Designing a minibinder against ribosome-binding factor A

Ribosome-binding factor A is a bacterial protein that helps the small ribosomal subunit mature.

Target sequence: MKRIDDVVRRVIGEALLDKVADPRIGLVSVTRVEVSPEFDTARVWVTVLGDSVVRERSLAGLRSAAPFLQSEIAKAVRMRRVPRLRFLYDDAVDRGFRVDEALRGLGPETESGETGDGDGGRSDA

The site spans a target helix bearing Arg9, Glu14, Leu17 and Asp18, neighbouring strands and loops that include Leu27 and Leu49, and another helix bearing Val93, Asp94 and Phe97. The binder, an 88-residue minibinder, faces it with its second and third helices.

Starting design: MSEEKGLSEEDKEEEEREAREGRAEFLKAYLRVYNFLPPEDREYFREFIRLVLEQIEEANKRDRKISARQYRRLAEKLNRYYREVRRR

Structure prediction before any mutation:
Amino acid sequence: MKRIDDVVRRVIGEALLDKVADPRIGLVSVTRVEVSPEFDTARVWVTVLGDSVVRERSLAGLRSAAPFLQSEIAKAVRMRRVPRLRFLYDDAVDRGFRVDEALRGLGPETESGETGDGDGGRSDA
Amino acid sequence: MSEEKGLSEEDKEEEEREAREGRAEFLKAYLRVYNFLPPEDREYFREFIRLVLEQIEEANKRDRKISARQYRRLAEKLNRYYREVRRR
């Protein structure tokens, strides 16, 4: 059910920020989770602040932390079984920023929140 | 507000103080990184942090203690990130 995906996403995201201390893992955001219908695996898309070196180091740390993350899921959600976690990198945020560079014809004004007006000109994104 | 687990007035004040301190620590760390980054990296950084802040604010709706702790952890990770990008 899609609600299980959202619960697992929140549990993992909160644990990664709050409970996992592996120094290989930088600042990570969980963008999407898909739990299989059989509950045997869950695809976990993540994005990581930093370059490709930080990304690969963080992914290695995430894989090492998977058993702990599975225990956190088990505490939070009653499932027939706790899925194995498969971490996938989500580069949609990276591509979004690079698209902004490619479309530098956009003005400083925020119509969809794409331009660098973090000084308070931001529309509600 | 005192409905939560029989919180005393002292516990409630401590919770609020920790929340303020966590957010303040985050803001300091955020601005340090933001001001250090080249202008072309600032939008990416801000948008990434916005995603994390949305997650923390979802937790805040459920339990303010969770969000306070998460702001402190975010500040710690930002300070580490700052040290890494400085070395370049």

Nothing here is measured in a lab: structures and outcomes alike are computed predictions. Each variant adds one mutation to the running best, initially the starting design, and is compared with it.

1. What does Q55R do in the binder's second helix? It comes out behind in the prediction. Gln55 rests against the target's Gly13 and hydrogen-bonds to its backbone. With arginine the binder cannot be placed reliably, so any explanation is tentative, but a long, positive side chain may sit poorly near the target's Arg9.

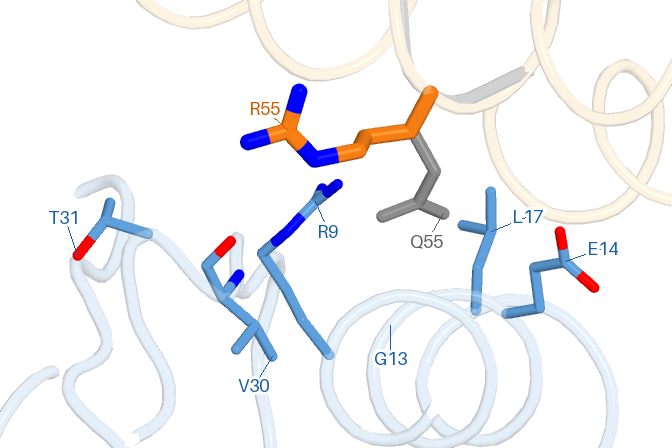
Q55R overlaid on the earlier pose, with the old side chain gray, the new one orange and the target's residues, including Arg9, Gly13 and Glu14, blue. Throughout, dashed lines are the polar contacts of just the one model drawn; a bond that most other predictions lack is treated as absent in the text.

2. How does F48A, in the same helix, fare? The result is a predicted loss. Phe48 lies across the target's Leu27, Val28, Ser29, Thr47, Val48 and Leu49. The alanine variant has no dependable pose, but a methyl group presumably cannot cover a surface that takes a whole ring.

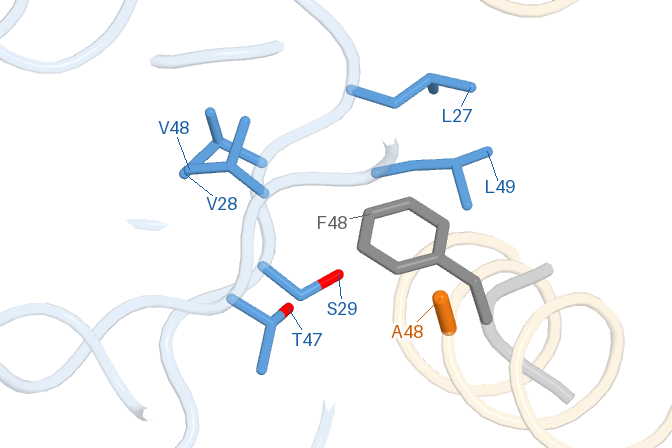
F48A beside the target's Leu27 to Ser29 and Thr47 to Leu49.

3. What follows from A59T, further along that helix? The prediction is about level. Ala59 only grazes the target's Glu14, whereas threonine hydrogen-bonds to it. The new bond brings no evident advantage in this design, and the mutation is not kept.

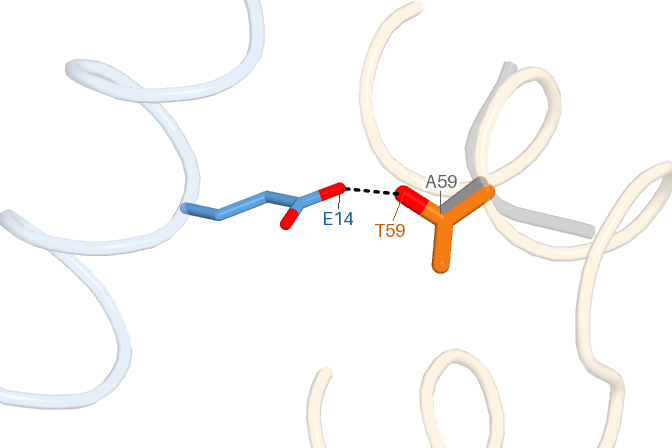
A59T and the target's Glu14, with the old binder overlaid on the new pose.

4. Does E84L, in the third helix, change the prediction? Hardly at all. Glu84 just brushes the target's Arg57, and leucine makes no lasting contact with the target. There seems to be little to lose or gain at this edge.

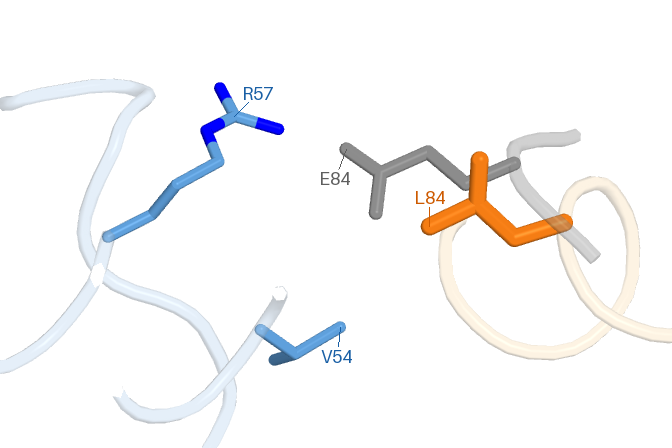
E84L near the target's Val54 and Arg57.

5. What about R50E, a charge reversal in the second helix? The variant ties with the running best. Neither arginine nor glutamate stays in contact with the target, which probably explains why the sign of the charge matters so little.

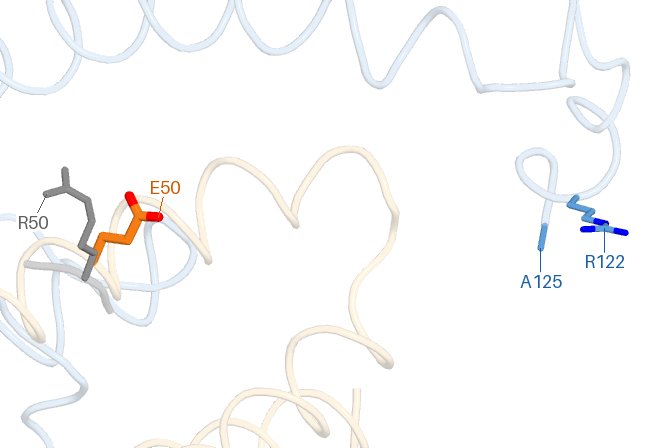
R50E with the target's Arg122 and Ala125.

6. Where does Q70M, in the third helix, leave the design? Far ahead in the prediction, and it becomes the running best. Gln70 lies against the target's Leu17 and Asp18, and methionine reaches Glu14 as well. Its flexible, nonpolar chain plausibly suits the leucine and the carbon stems of the two acids better than an amide does. The binder's Arg73 and Lys77 also gain hydrogen bonds to the target's backbone, at Asp18 and Ile25 respectively, although its Tyr44 gives one up at the target's Val48.

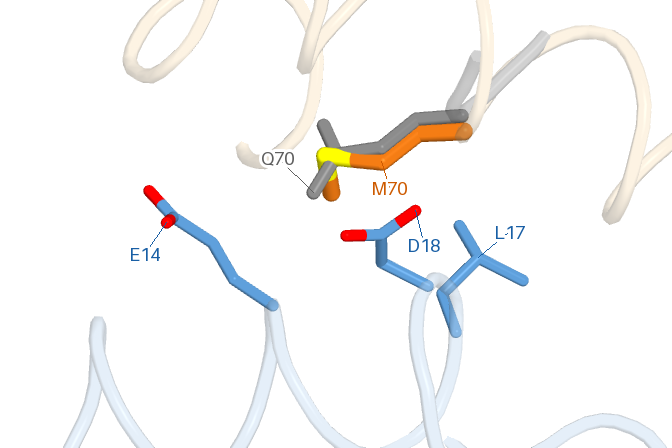
Q70M against the target's Glu14, Leu17 and Asp18.

7. What is the effect of Y81K, later in the third helix? A predicted loss. Tyr81 sits against the target's Leu49, while lysine only skims Leu49 and Gly50. A slender, charged side chain is likely a poor substitute for a ring on this nonpolar spot.

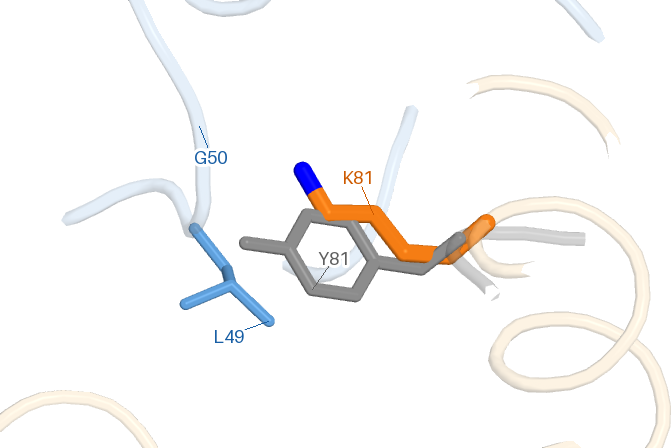
Y81K near the target's Leu49 and Gly50.

8. How does R69F, early in the third helix, compare? It falls far behind in the prediction. Arg69 both leans on the target's Asp18 and forms a salt bridge with it. Phenylalanine still touches the aspartate but cannot pair with its charge, which suggests that the salt bridge is the valuable part.

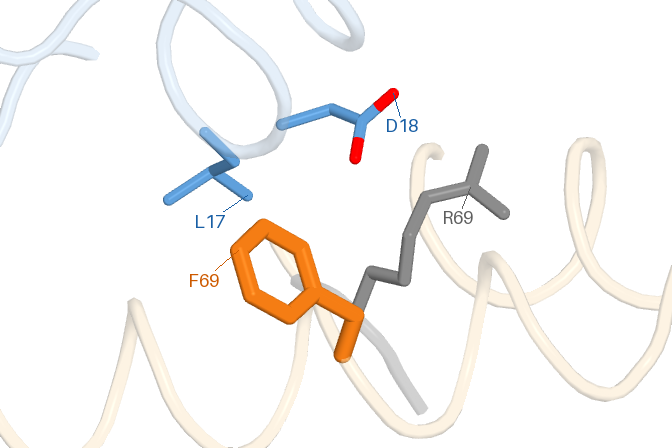
R69F beside the target's Leu17 and Asp18.

9. What happens with R73K, one turn further on? The prediction stays about even. Lysine keeps arginine's contact with the target's Leu17 but drops the hydrogen bond to the backbone of Asp18. That bond appears dispensable when a long, positive side chain still covers the leucine. Arg73 stays.

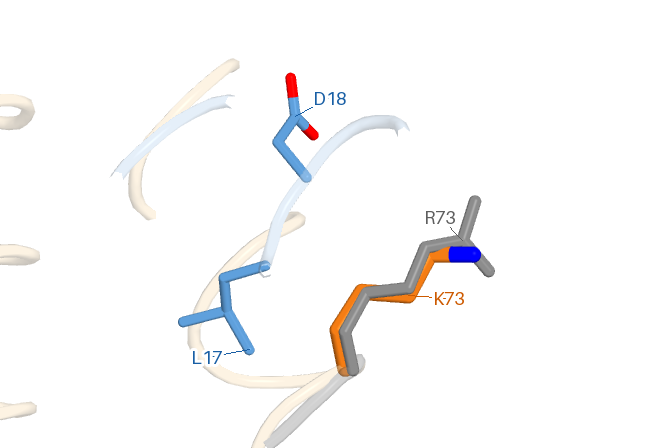
R73K with the target's Leu17 and Asp18, the old binder overlaid on the new pose.

10. What does F48H bring to the second helix? A predicted gain, carried forward alongside Q70M. Histidine keeps phenylalanine's contacts with the target's Thr47, Val48 and Leu49, leaves Leu27 and Val28, and reaches Val93. The binder's Tyr44 and Glu47 now meet Val93 too, and its Ile49 settles against the target's Leu27. The smaller, more polar ring may let this helix seat better while still supplying the bulk that alanine lacks.

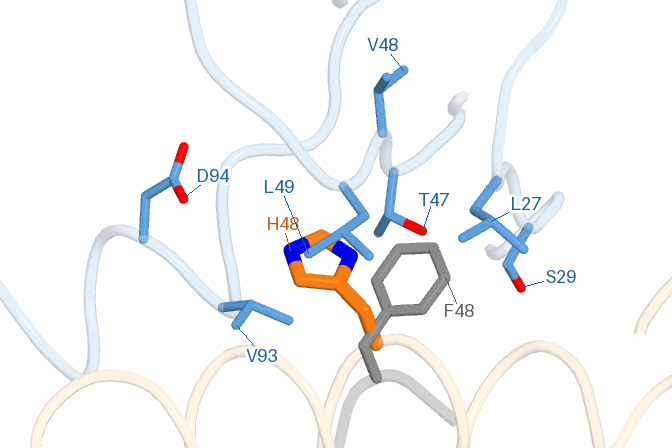
F48H among the target's Leu27, Thr47, Val48, Leu49 and Val93.

11. How does Q55F, in the second helix, turn out? It draws level in the prediction and is not kept. In the running best, Gln55 now hydrogen-bonds to the target's Ser29 and the backbone of Val30. Phenylalanine instead lies against Arg9, Arg10, Gly13 and Val30, apparently an even trade of hydrogen bonds for packing. Bulk alone is therefore unlikely to explain arginine's earlier loss here.

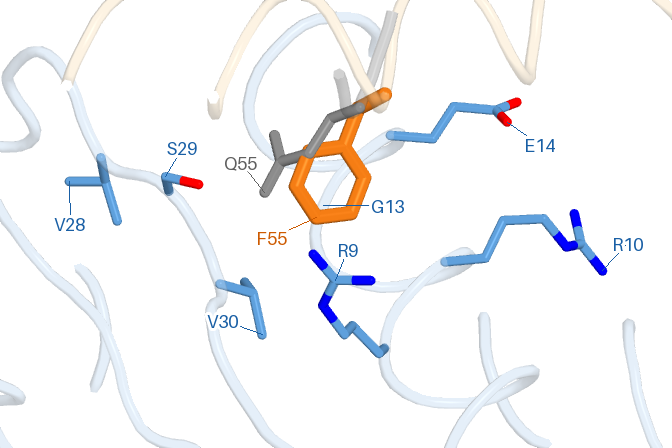
Q55F with the target's Arg9, Arg10, Gly13, Ser29 and Val30.

12. Does Y44F, which removes a hydroxyl from the second helix, make a difference? Yes, the predicted loss is large. Tyr44 hydrogen-bonds to the target's Asp94 while nestling against Leu49, Val93 and Phe97. Phenylalanine still touches Asp94 but cannot form that bond, and it loses Phe97. The binder's Glu47 and His48 also part from the target's Val93, so the hydroxyl may hold this whole end of the interface in position.

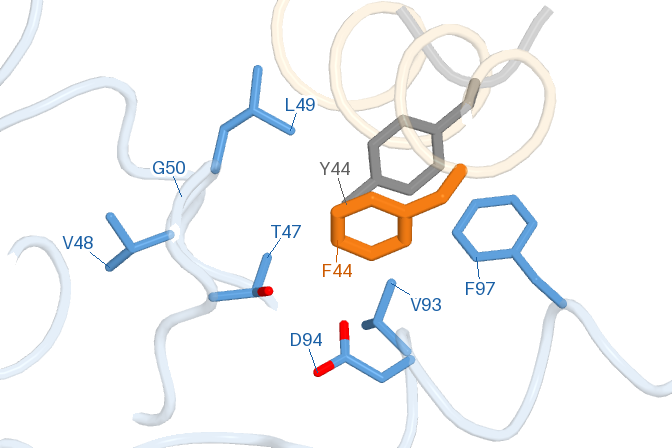
Y44F among the target's Leu49, Val93, Asp94 and Phe97.

13. What comes of A59M, in the same helix? The variant comes out far behind in the prediction. Ala59 now rests on the target's Glu14, and methionine does too, so this contact does not explain the result. Elsewhere, the binder's Arg73 and Lys77 lose their hydrogen bonds to the target's backbone at Val20 and Ile25, though Arg73 gains a salt bridge with Asp18. The longer side chain may nudge the helices out of place.

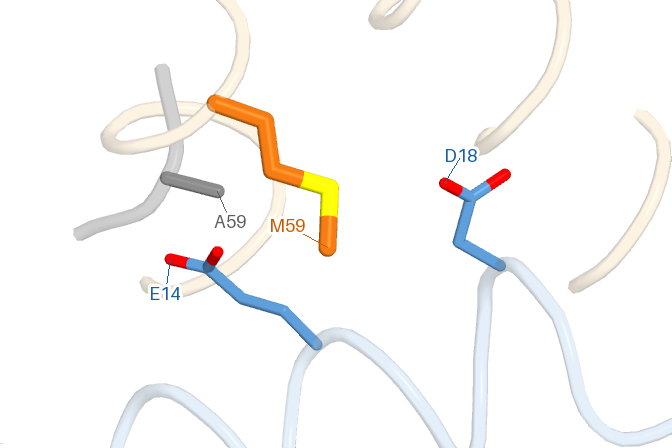
A59M beside the target's Glu14 and Asp18.

14. And L78F, in the third helix? The prediction shows a large loss. Leu78 scarcely reaches the target's Leu27, while phenylalanine presses against it and the binder's pose shifts. The binder's Ile49, His48 and Leu51 come away from the target's Leu27, Val93 and Thr47, respectively. Although new backbone hydrogen bonds appear, the ring seems to win its contact by displacing a better arrangement.

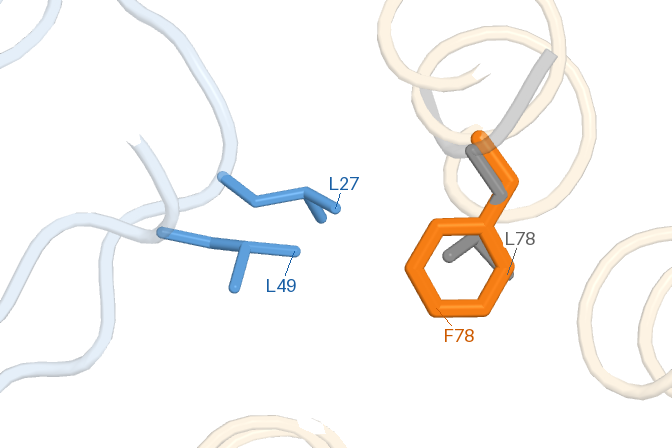
L78F with the target's Leu27 and Leu49, the old binder overlaid on the new pose.

15. What does the charge reversal E47R do in the second helix? It puts the variant behind in the prediction. Glu47 rests against the target's Val93, whereas arginine finds no stable partner. The binder's Ile49 also leaves the target's Leu27, and its Gln55 loses the hydrogen bond to the target's Ser29. Since valine is uncharged, the cause may be disturbed packing more than charge.

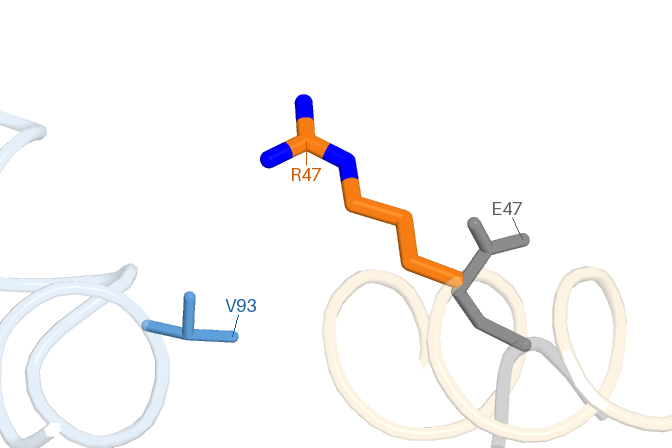
E47R near the target's Val93.

16. How does I56A, also in the second helix, perform? It gives a predicted loss. Ile56 fits against the target's Leu17, which alanine can hardly reach, and the binder's Lys77 loses touch with that leucine too. The binder's Gln55 moves onto Leu17, but a polar side chain probably cannot replace the isoleucine's hydrophobic contact.

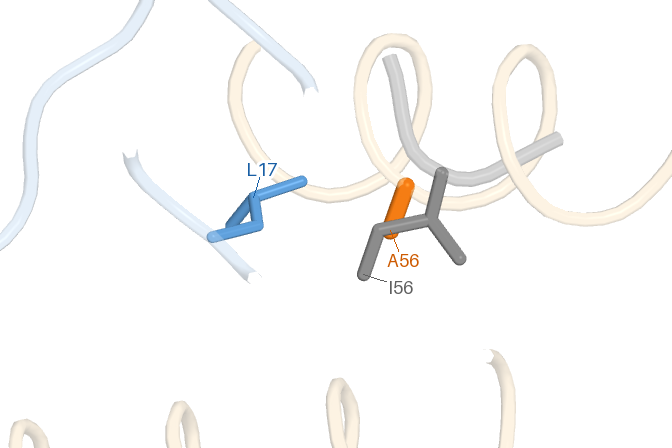
I56A beside the target's Leu17.

17. What does E84L do in the current running best? The predicted outcome is essentially unchanged. Glu84 now forms a salt bridge with the target's Arg57, and leucine exchanges this for a glancing contact with the target's Val54. A charge pair at the rim, where water competes for both partners, may be worth little. Glu84 remains.

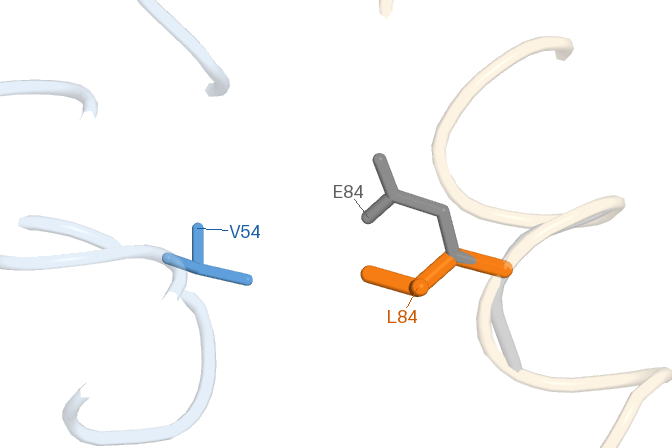
E84L and the target's Val54, with the old binder overlaid on the new pose.

18. What is the result of Y81W, in the third helix? A large predicted loss. Tyr81 now touches the target's Leu27 and Leu49. Tryptophan keeps Leu49, hydrogen-bonds to its backbone and adds Gly50, but leaves Leu27, while the binder's Leu51 comes off the target's Thr47. With lysine also behind here, the position seems to favor a ring of tyrosine's size.

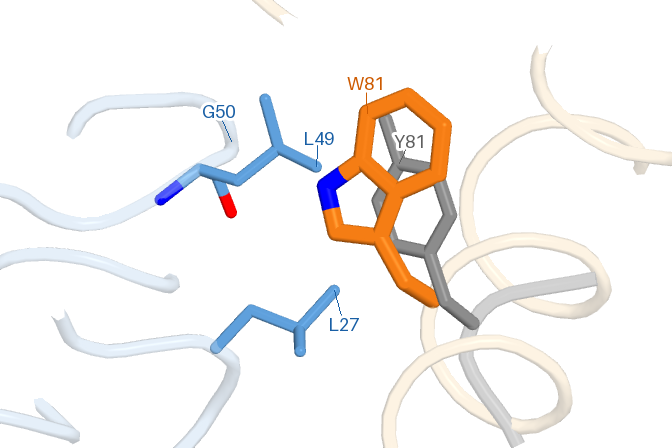
Y81W with the target's Leu27, Leu49 and Gly50.

19. How does A59T fare with Met70 and His48 in the binder? It comes out ahead in the prediction and is kept. Threonine preserves alanine's contact with the target's Glu14 and adds a hydrogen bond to it. The binder's Ile66 also closes onto the target's Glu14 and Asp18, and its Arg62 no longer sits near the target's like-charged Arg10. The same mutation made no real difference in the starting design, so the intervening mutations may have positioned this short side chain to both pack and bond.

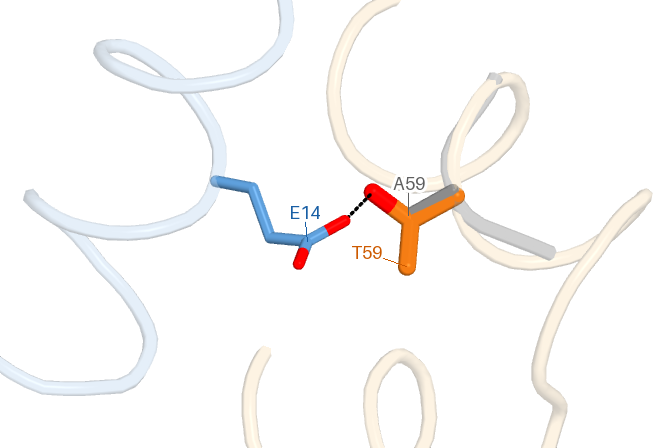
A59T beside the target's Glu14.

The overall best design carries Q70M, F48H and A59T. It comes out far ahead of the start in the prediction, with a confidently modelled interface.

Final design: MSEEKGLSEEDKEEEEREAREGRAEFLKAYLRVYNFLPPEDREYFREHIRLVLEQIEETNKRDRKISARMYRRLAEKLNRYYREVRRR

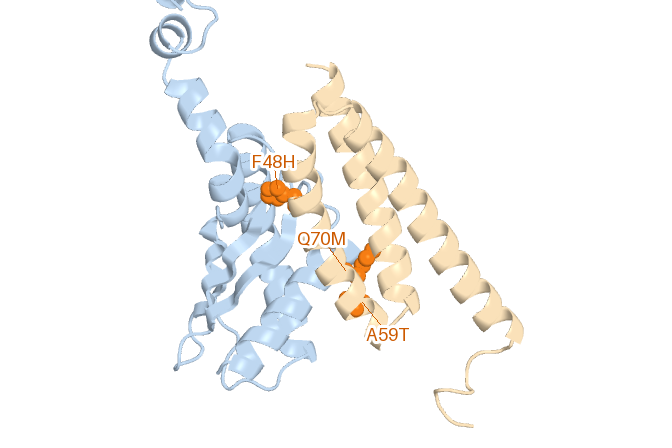
The whole final complex, with the target pale blue, the binder pale orange and the side chains that differ from the start as orange spheres.

What does this target want from a binder? Around its Glu14, Leu17 and Asp18, the predictions favor nonpolar packing bordered by well-matched polar partners. That means methionine at binder position 70 and isoleucine at 56 against the leucine, arginine at 69 paired with the aspartate, and a short hydrogen-bonding threonine at 59 for the glutamate, at least once Met70 and His48 are present.

Across the target's Leu27, Leu49, Val93 and Asp94, the predictions favor rings of the appropriate size and polarity: tyrosine at binder position 44 with its hydroxyl on the aspartate, histidine at 48 and tyrosine at 81, supported by glutamate at 47. Binder positions 50 and 84 tolerate the changes tried, while 73 accepts lysine and 55 accepts phenylalanine.

The predictions argue against trimming binder positions 48 or 56 to alanine, removing the hydroxyl at 44 or the charge at 69, and placing arginine at 47 or 55 or lysine at 81. They also disfavor methionine at 59, phenylalanine at 78 and tryptophan at 81, where added bulk comes with the loss of neighbouring contacts.